User: The target is a 2OG-Fe(II) oxygenase from Xanthomonadales.

Target sequence: MGFFYTQIDRYLGEYNARLPMSLPVPTRPLLEDLRIKRYRNDADDRFQPHFDAGDKYANRYMVFLWYLNDVAEGGETEFSDLGIKVQARAGRLLMFPPYWMFQHAGLKPRSNDKYIVSTYMLF

Starting nanobody, numbered sequentially along the chain: QVQLQESGGGLVQPGGSLRLSCAASGSISSIDVVGWYRQAPGKQREPVAISLTERYPAYAEPVKGRFTISRDNAQNKVYLQMNSLKPEDTAVYYCWLFDRSRRSNSWGQGTQVTVSS

Structure prediction before any mutation:
Amino acid sequence: MGFFYTQIDRYLGEYNARLPMSLPVPTRPLLEDLRIKRYRNDADDRFQPHFDAGDKYANRYMVFLWYLNDVAEGGETEFSDLGIKVQARAGRLLMFPPYWMFQHAGLKPRSNDKYIVSTYMLF
Amino acid sequence: QVQLQESGGGLVQPGGSLRLSCAASGSISSIDVVGWYRQAPGKQREPVAISLTERYPAYAEPVKGRFTISRDNAQNKVYLQMNSLKPEDTAVYYCWLFDRSRRSNSWGQGTQVTVSS
């Protein structure tokens, strides 16, 4: 039933509490399909800088990215305009708005393959 | 420590179906991630289907639309329904549990699935 929504609500609640705004980020149950993505360390598997909302995806308002495994070298999610790299660590959840201020790249994994699960919350 | 045991593998013709079962020796917590990995000969073990909740499965692209993961936390079981099987699906299938509180993996012994062409 609602265990996944309970986890999402908990994380969104923490997000809203840490960044209090006049209108908090909406808590809606609508998500895109969850996808397992593989980034190979023996291929040029990297993602160029981008943001996730636009054109046909304009109704996305939050990114959820779960790392399934550790990647010791490479494979970071880089937010170069913010000066942040997030290392792939098993069980880590990364949440961020899908807009131009949170442009990011997936850097090539160098030590081993990277596996993630990703989805987007929709209006 | 949770022990995992798979069953339901076997030999099947292309286009056929199999249902894998995984029995856990202890409770599967609502925050645990469960799933199925597979390893074909000469390949790395790869995730196939992951269940974050009973409601929100995640699939690898090659199996999306053909495989369905489900979990029964009350019975401590995880299932993989595999339809429209292809020779490329031939592999040892492993049940997997990630304990989020301990940040540790548990693996079953594996069950062989063979799809003859």

Reply: All structures and outcomes here are computed predictions, not measurements.

User: Is there any binding benefit from R55Q with R100Q?

Reply: Yes, a predicted benefit, and this design becomes the baseline. In the binder's CDR3, R100 only grazes target Y11, whereas Q100 hydrogen-bonds to it. In CDR2, position 55 stays peripheral, trading a faint contact with target M1 for faint ones with F3 and F4. Elsewhere, binder Y37 and Q44 gain hydrogen bonds to the target backbone and binder I31 meets target R10, while binder K64 loses its salt bridge to target D33. Neither substitution can be credited alone.

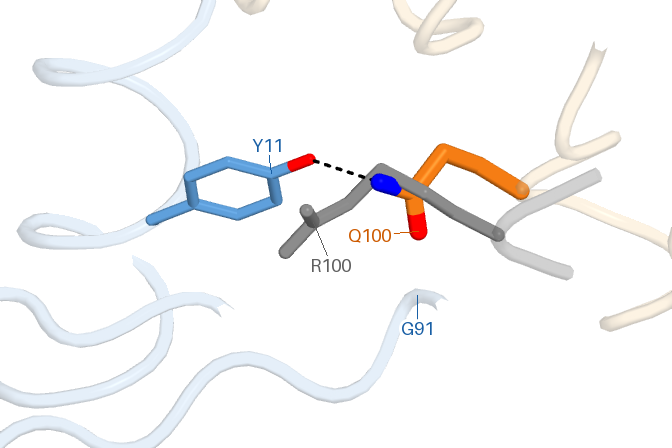
R100Q beside target Y11 and G91, with the old binder laid onto the new pose, the old side chain gray, the new one orange and target residues blue. Here and below, any dashes link polar atoms that lie close in one sampled model; a bond that most other predictions lack is treated as absent in the text.

User: Quick question: do I50V and A58N make the nanobody bind the target better?

Reply: No, it is predicted to bind far worse. In the baseline's CDR2, I50 rests against target I36 and L68, and A58 against target L34, R35 and V117. The variant has no reliable pose. Valine may leave a gap, or the larger, polar asparagine may fit poorly in a mostly hydrophobic spot.

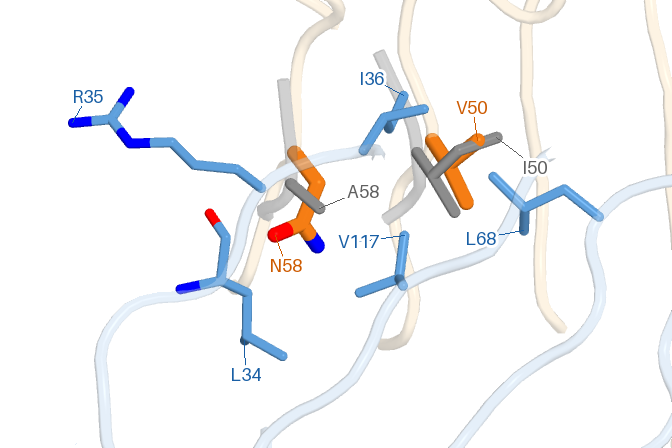
A58N and I50V with target L34, R35, I36, L68 and V117.

User: Summarise the binding consequence of S30Y with Y56G.

Reply: Predicted binding is essentially unaltered, so the baseline stays. In CDR1, S30 skims target Q7, while Y30 lies against target M1. In CDR2, glycine gives up Y56's packing against target F4, L31 and L34. The pose shifts, bringing binder V33 against target F3 and W66 but costing binder I31 its contacts with target Q7 and R10. Gains and losses may cancel.

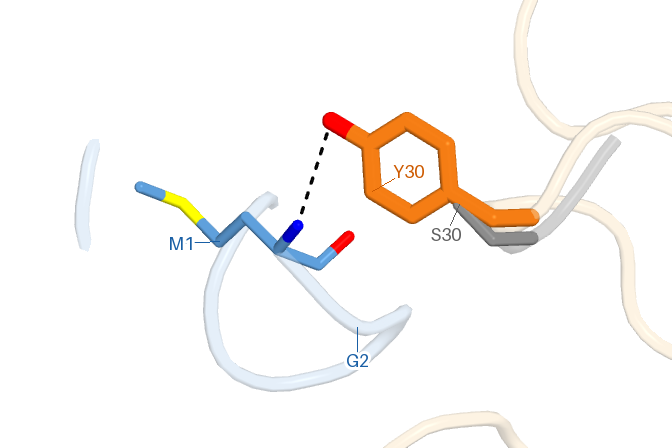
S30Y near target M1 and G2, with the old binder laid onto the new pose.

User: Does Y59M confer improved recognition of the target?

Reply: No, modelled recognition is about the same, and the baseline keeps Y59. This CDR2 residue shares a backbone-to-backbone hydrogen bond with target I36, which M59 only brushes. That suggests neither the bond nor the ring is essential.

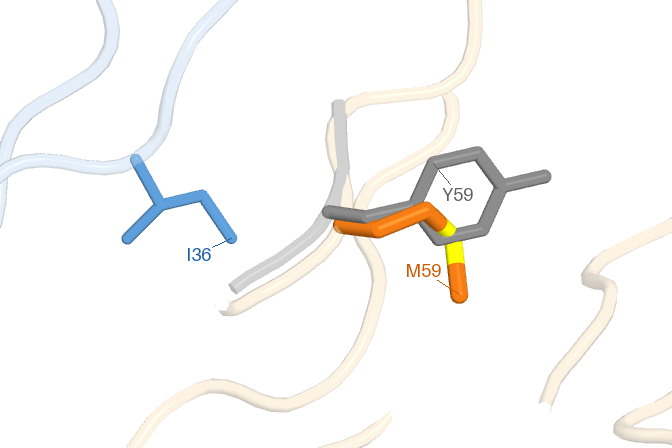
Y59M beside target I36.

User: How would you characterise the impact of L52E and T53N on the bound state?

Reply: The bound state is predicted to be greatly destabilised, so both are dropped. In CDR2, L52 nestles against target L34 and W66 and hydrogen-bonds through its backbone to target Q7, which binder T53 also contacts. No dependable pose emerges afterwards. Burying a carboxylate among hydrophobic residues is a likely cost, though T53N may contribute.

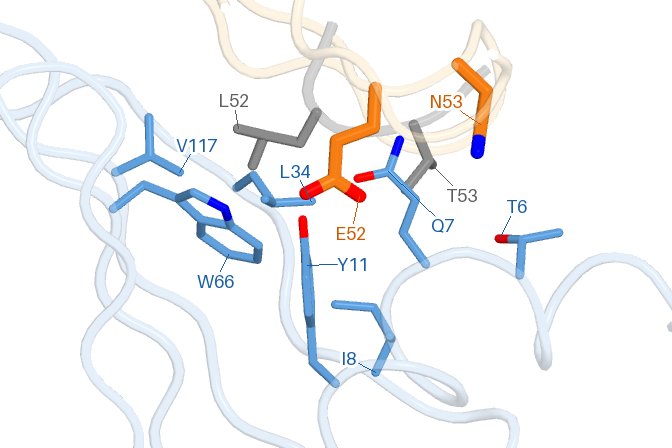
L52E and T53N laid onto the earlier pose, near target Q7, L34 and W66.

User: Give me a call on Q55W with A58M: keep, cut, or indifferent?

Reply: Cut; predicted binding worsens sharply. Binder Q55 hardly reaches target F3 and F4, while binder A58 fits against target L34, R35 and V117. With both enlarged, the nanobody cannot be placed with confidence. Position 58 may lack room for methionine, but the tryptophan could also be responsible.

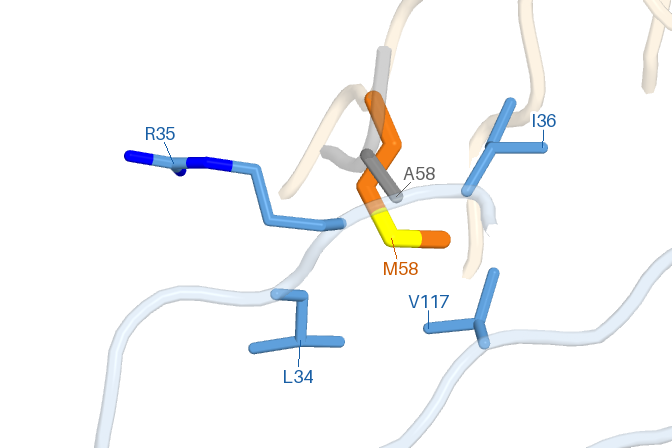
A58M with target L34, R35, I36 and V117.

User: Any binding benefit from T53I?

Reply: Yes, a predicted benefit, and T53I joins the baseline. Binder T53 lies against the polar target residue Q7, whereas I53 contacts target I8 and W66. Replacing a hydroxyl-bearing side chain with a larger hydrocarbon probably lets CDR2 cover more of this hydrophobic surface.

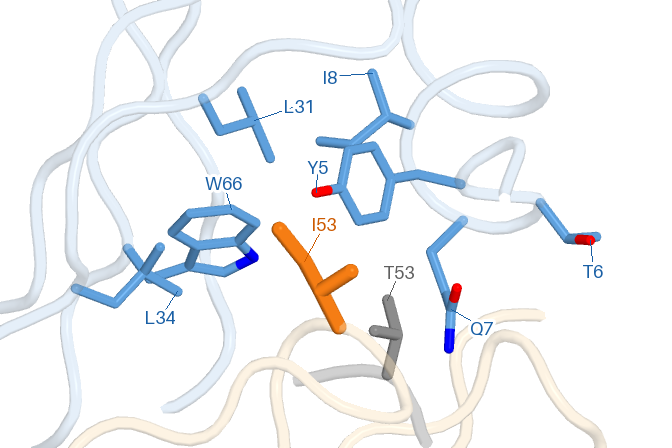
T53I among target residues including Q7, I8 and W66.

User: Does N105L make the nanobody bind better?

Reply: No, it is expected to bind worse, so N105 stays. Either side chain at this CDR3 position only grazes target A90. The backbone hydrogen bond between binder Y59 and target I36 disappears, but Y59M loses that without penalty, so the contacts do not really explain the decline.

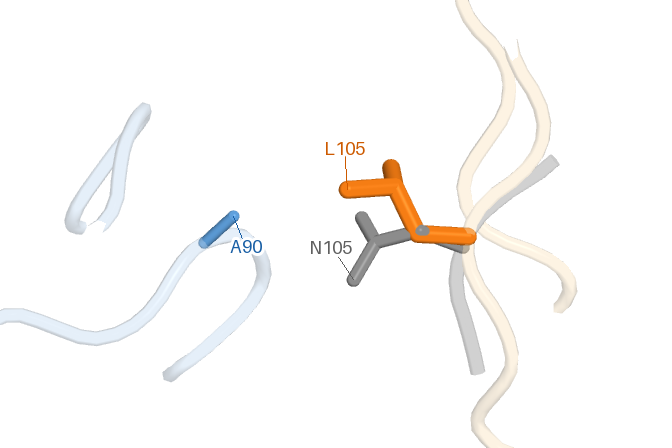
N105L beside target A90.

User: Sum up what Y56W with Y59R does to binding.

Reply: Predicted binding is greatly reduced, and the baseline stands. Binder Y56 contacts target L31 and L34, while W56 keeps only L31. Binder R59 lacks the backbone hydrogen bond to target I36, and binder I53 loses its packing against target W66. The bulkier ring may disturb CDR2, or the added charge may be unwelcome; this pair cannot separate the two.

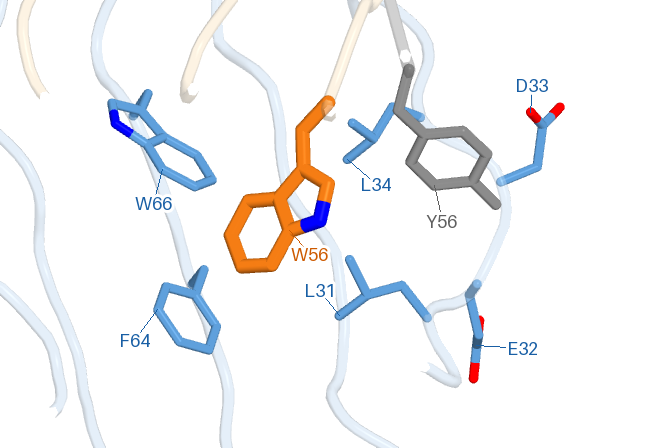
Y56W with target residues including L31, L34 and W66.

User: Does I50R improve recognition of the target?

Reply: No, computed recognition is far worse, and I50 stays. In the baseline it sits against target L68, and with arginine there is no trustworthy pose. A long, charged side chain probably cannot be accommodated at this nonpolar contact.

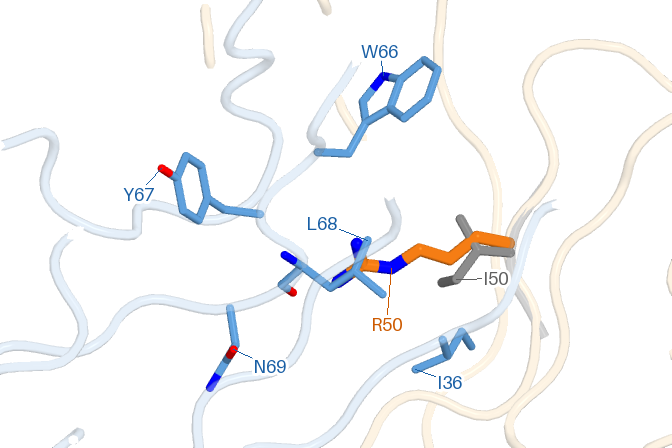
I50R laid onto the earlier pose, near target I36, W66 and L68.

User: How does Q100Y affect the bound state?

Reply: The modelled bound state is about as stable as before, so the baseline keeps Q100. The glutamine touches and hydrogen-bonds to target Y11, while the tyrosine bonds to the backbone of target G91 instead. Binder I31 also loses contact with target Q7. One polar contact plausibly stands in for the other.

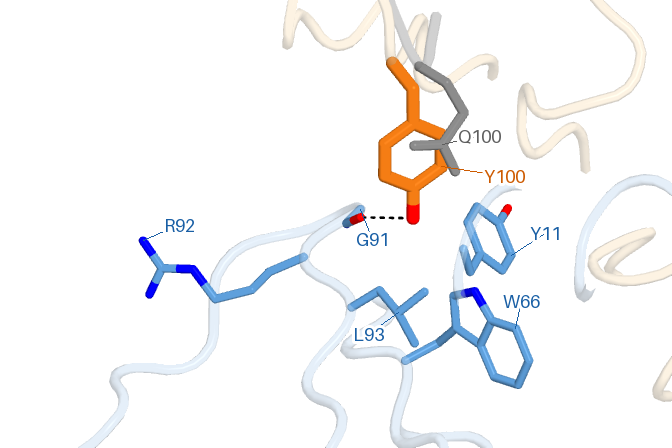
Q100Y with target residues including Y11 and G91.

User: Your call on P57N: keep, cut, or indifferent?

Reply: Indifferent; predicted binding is flat, and P57 remains. Proline and asparagine alike make only glancing contact with target L34, so this CDR2 side chain seems to contribute little. Binder Q44 loses its packing against target N112 at no evident cost.

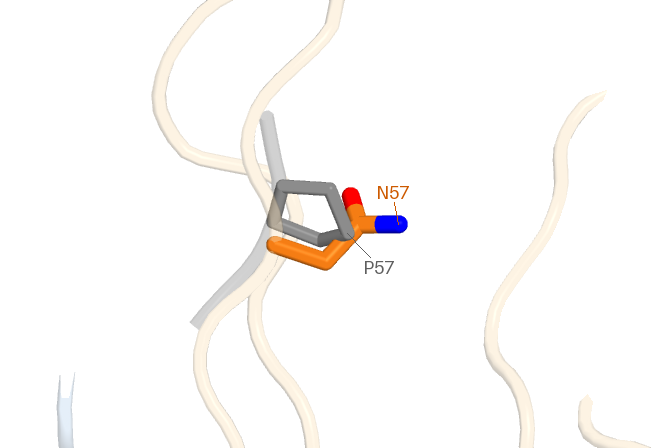
P57N, with no target residue close enough to be drawn.

User: Is there any binding benefit from A58E with N105Y?

Reply: None. The pair is a major predicted liability and is discarded. The baseline has A58 tucked against target L34, R35 and V117, and N105 just reaching target A90; the variant finds no convincing placement. Glutamate could in principle pair with target R35, but may be too large and polar for this spot. N105Y may also hurt, as N105L does.

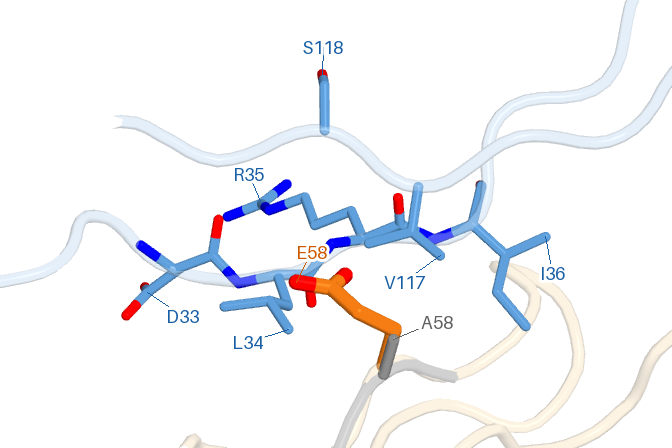
A58E laid onto the earlier pose, near target L34, R35 and V117.

User: Quickly, do L52H and Q100L make it bind better?

Reply: No, predicted binding falls steeply, and neither is kept. Binder L52 is seated against target L34, W66 and V117, and binder Q100 hydrogen-bonds to target Y11. The variant's pose is too uncertain to read contacts from. Histidine brings polarity to a hydrophobic patch and leucine cannot make glutamine's hydrogen bond, so either could matter.

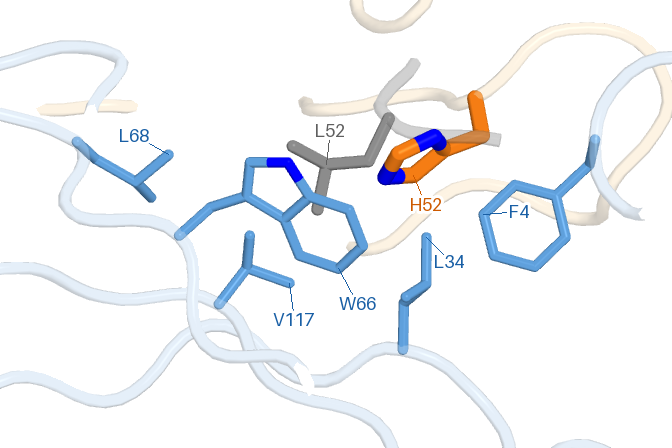
L52H with target F4, L34, W66, L68 and V117.

User: Summarise the binding consequence of L52H alone.

Reply: Greatly reduced binding is predicted, so L52 stays. Again there is no reliable pose, which shows that L52H is enough without Q100L. Together with the L52E design, this suggests that target L34, W66 and V117 favor a nonpolar partner of leucine's shape.

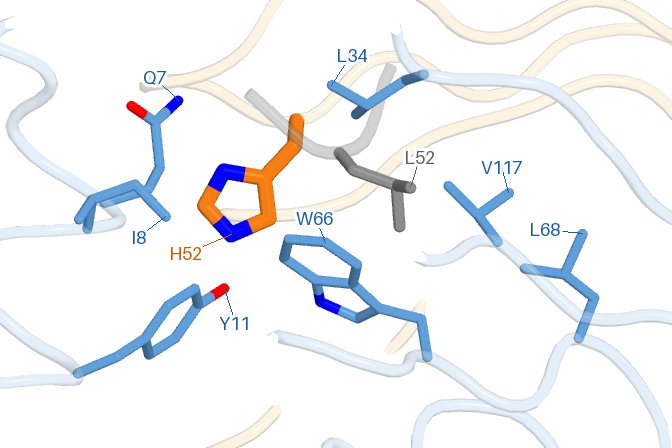
L52H laid onto the earlier pose, near target L34, W66 and V117.

User: Do Y56H and Y59M confer improved recognition?

Reply: Yes, predicted recognition improves, and both enter the baseline. Where binder Y56 lies against target L31 and L34, H56 packs against target Y5 and hydrogen-bonds to it. Binder M59 again gives up the backbone bond to target I36. Binder A58 trades target R35 for I36, and binder N105 gains a hydrogen bond to the backbone of target A90. Since Y59M alone is neutral on an earlier baseline, the compact, polar histidine ring is the likelier cause, though the two may cooperate.

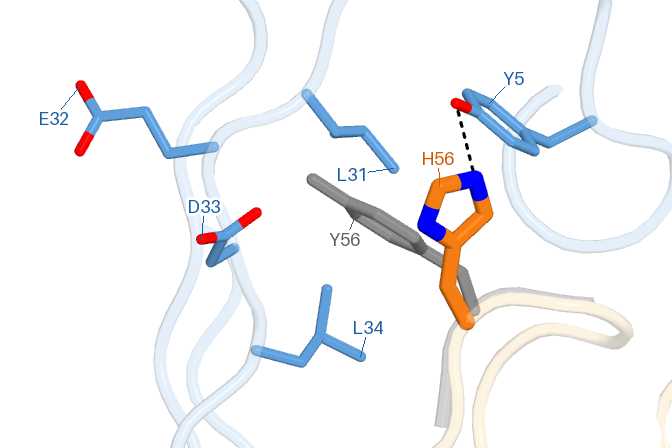
Y56H with target residues including Y5, L31 and L34.

User: How would you characterise the impact of S29A and V33I on the bound state?

Reply: It is predicted to be stabilised, and both CDR1 substitutions join the baseline. Position 29 has no lasting target contact either way. V33 skims target Y11, while I33 skims target W66 and G91. The clearer changes are elsewhere: binder D32 gains a salt bridge to target R10 and a hydrogen bond to target Y11, and binder L52 gains a backbone hydrogen bond to target Q7. Meanwhile binder S30 and Q100 lose their hydrogen bonds to target Q7 and Y11, and binder I31 leaves target R10. The loop may settle more favorably, but neither substitution is isolated.

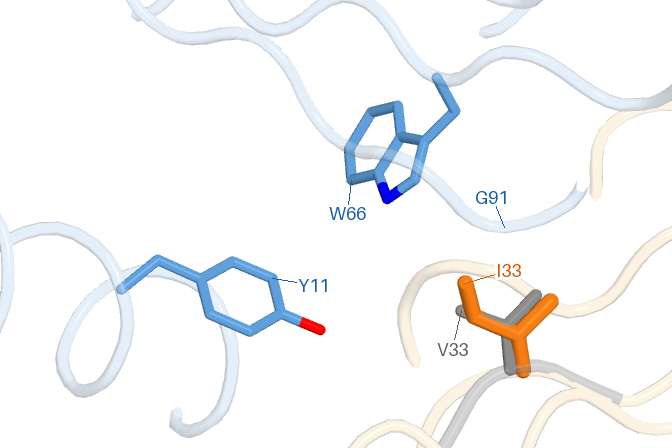
V33I with target Y11, W66 and G91.

User: Which design is best overall?

Reply: The current baseline, carrying S29A, V33I, T53I, R55Q, Y56H, Y59M and R100Q. It is predicted to bind far better than the start, and its interface is modelled with confidence.

Final sequence: QVQLQESGGGLVQPGGSLRLSCAASGSIASIDIVGWYRQAPGKQREPVAISLIEQHPAMAEPVKGRFTISRDNAQNKVYLQMNSLKPEDTAVYYCWLFDQSRRSNSWGQGTQVTVSS

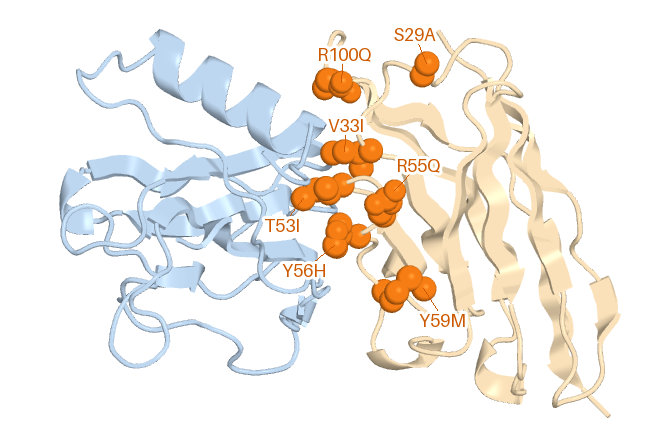
The whole final complex, with the target pale blue, the binder pale orange and side chains that differ from the start as orange spheres.

User: What does this target want from a binder?

Reply: The predictions favor a hydrophobic CDR2 core: I50 against target L68, L52 against target L34, W66 and V117, and I53 against target Y5, I8, L34 and W66. Single substitutions support all three. Alanine appears to suit position 58, beside target L34, I36 and V117; every larger replacement fares far worse, though always with a second substitution.

Around that core, the favored design has polar partners: H56 for target Y5, and an acidic D32 for target R10 and Y11. The framework takes part too, with Y37 and Q44 hydrogen-bonding to the backbone of target L68 and D113, and P47 resting against target I36, L68 and Y115. Binder positions 57, 59 and 100 tolerate some change.

The predictions argue against charged or polar side chains at binder positions 50 and 52, added bulk at 58, leucine at 105, and W56 combined with R59.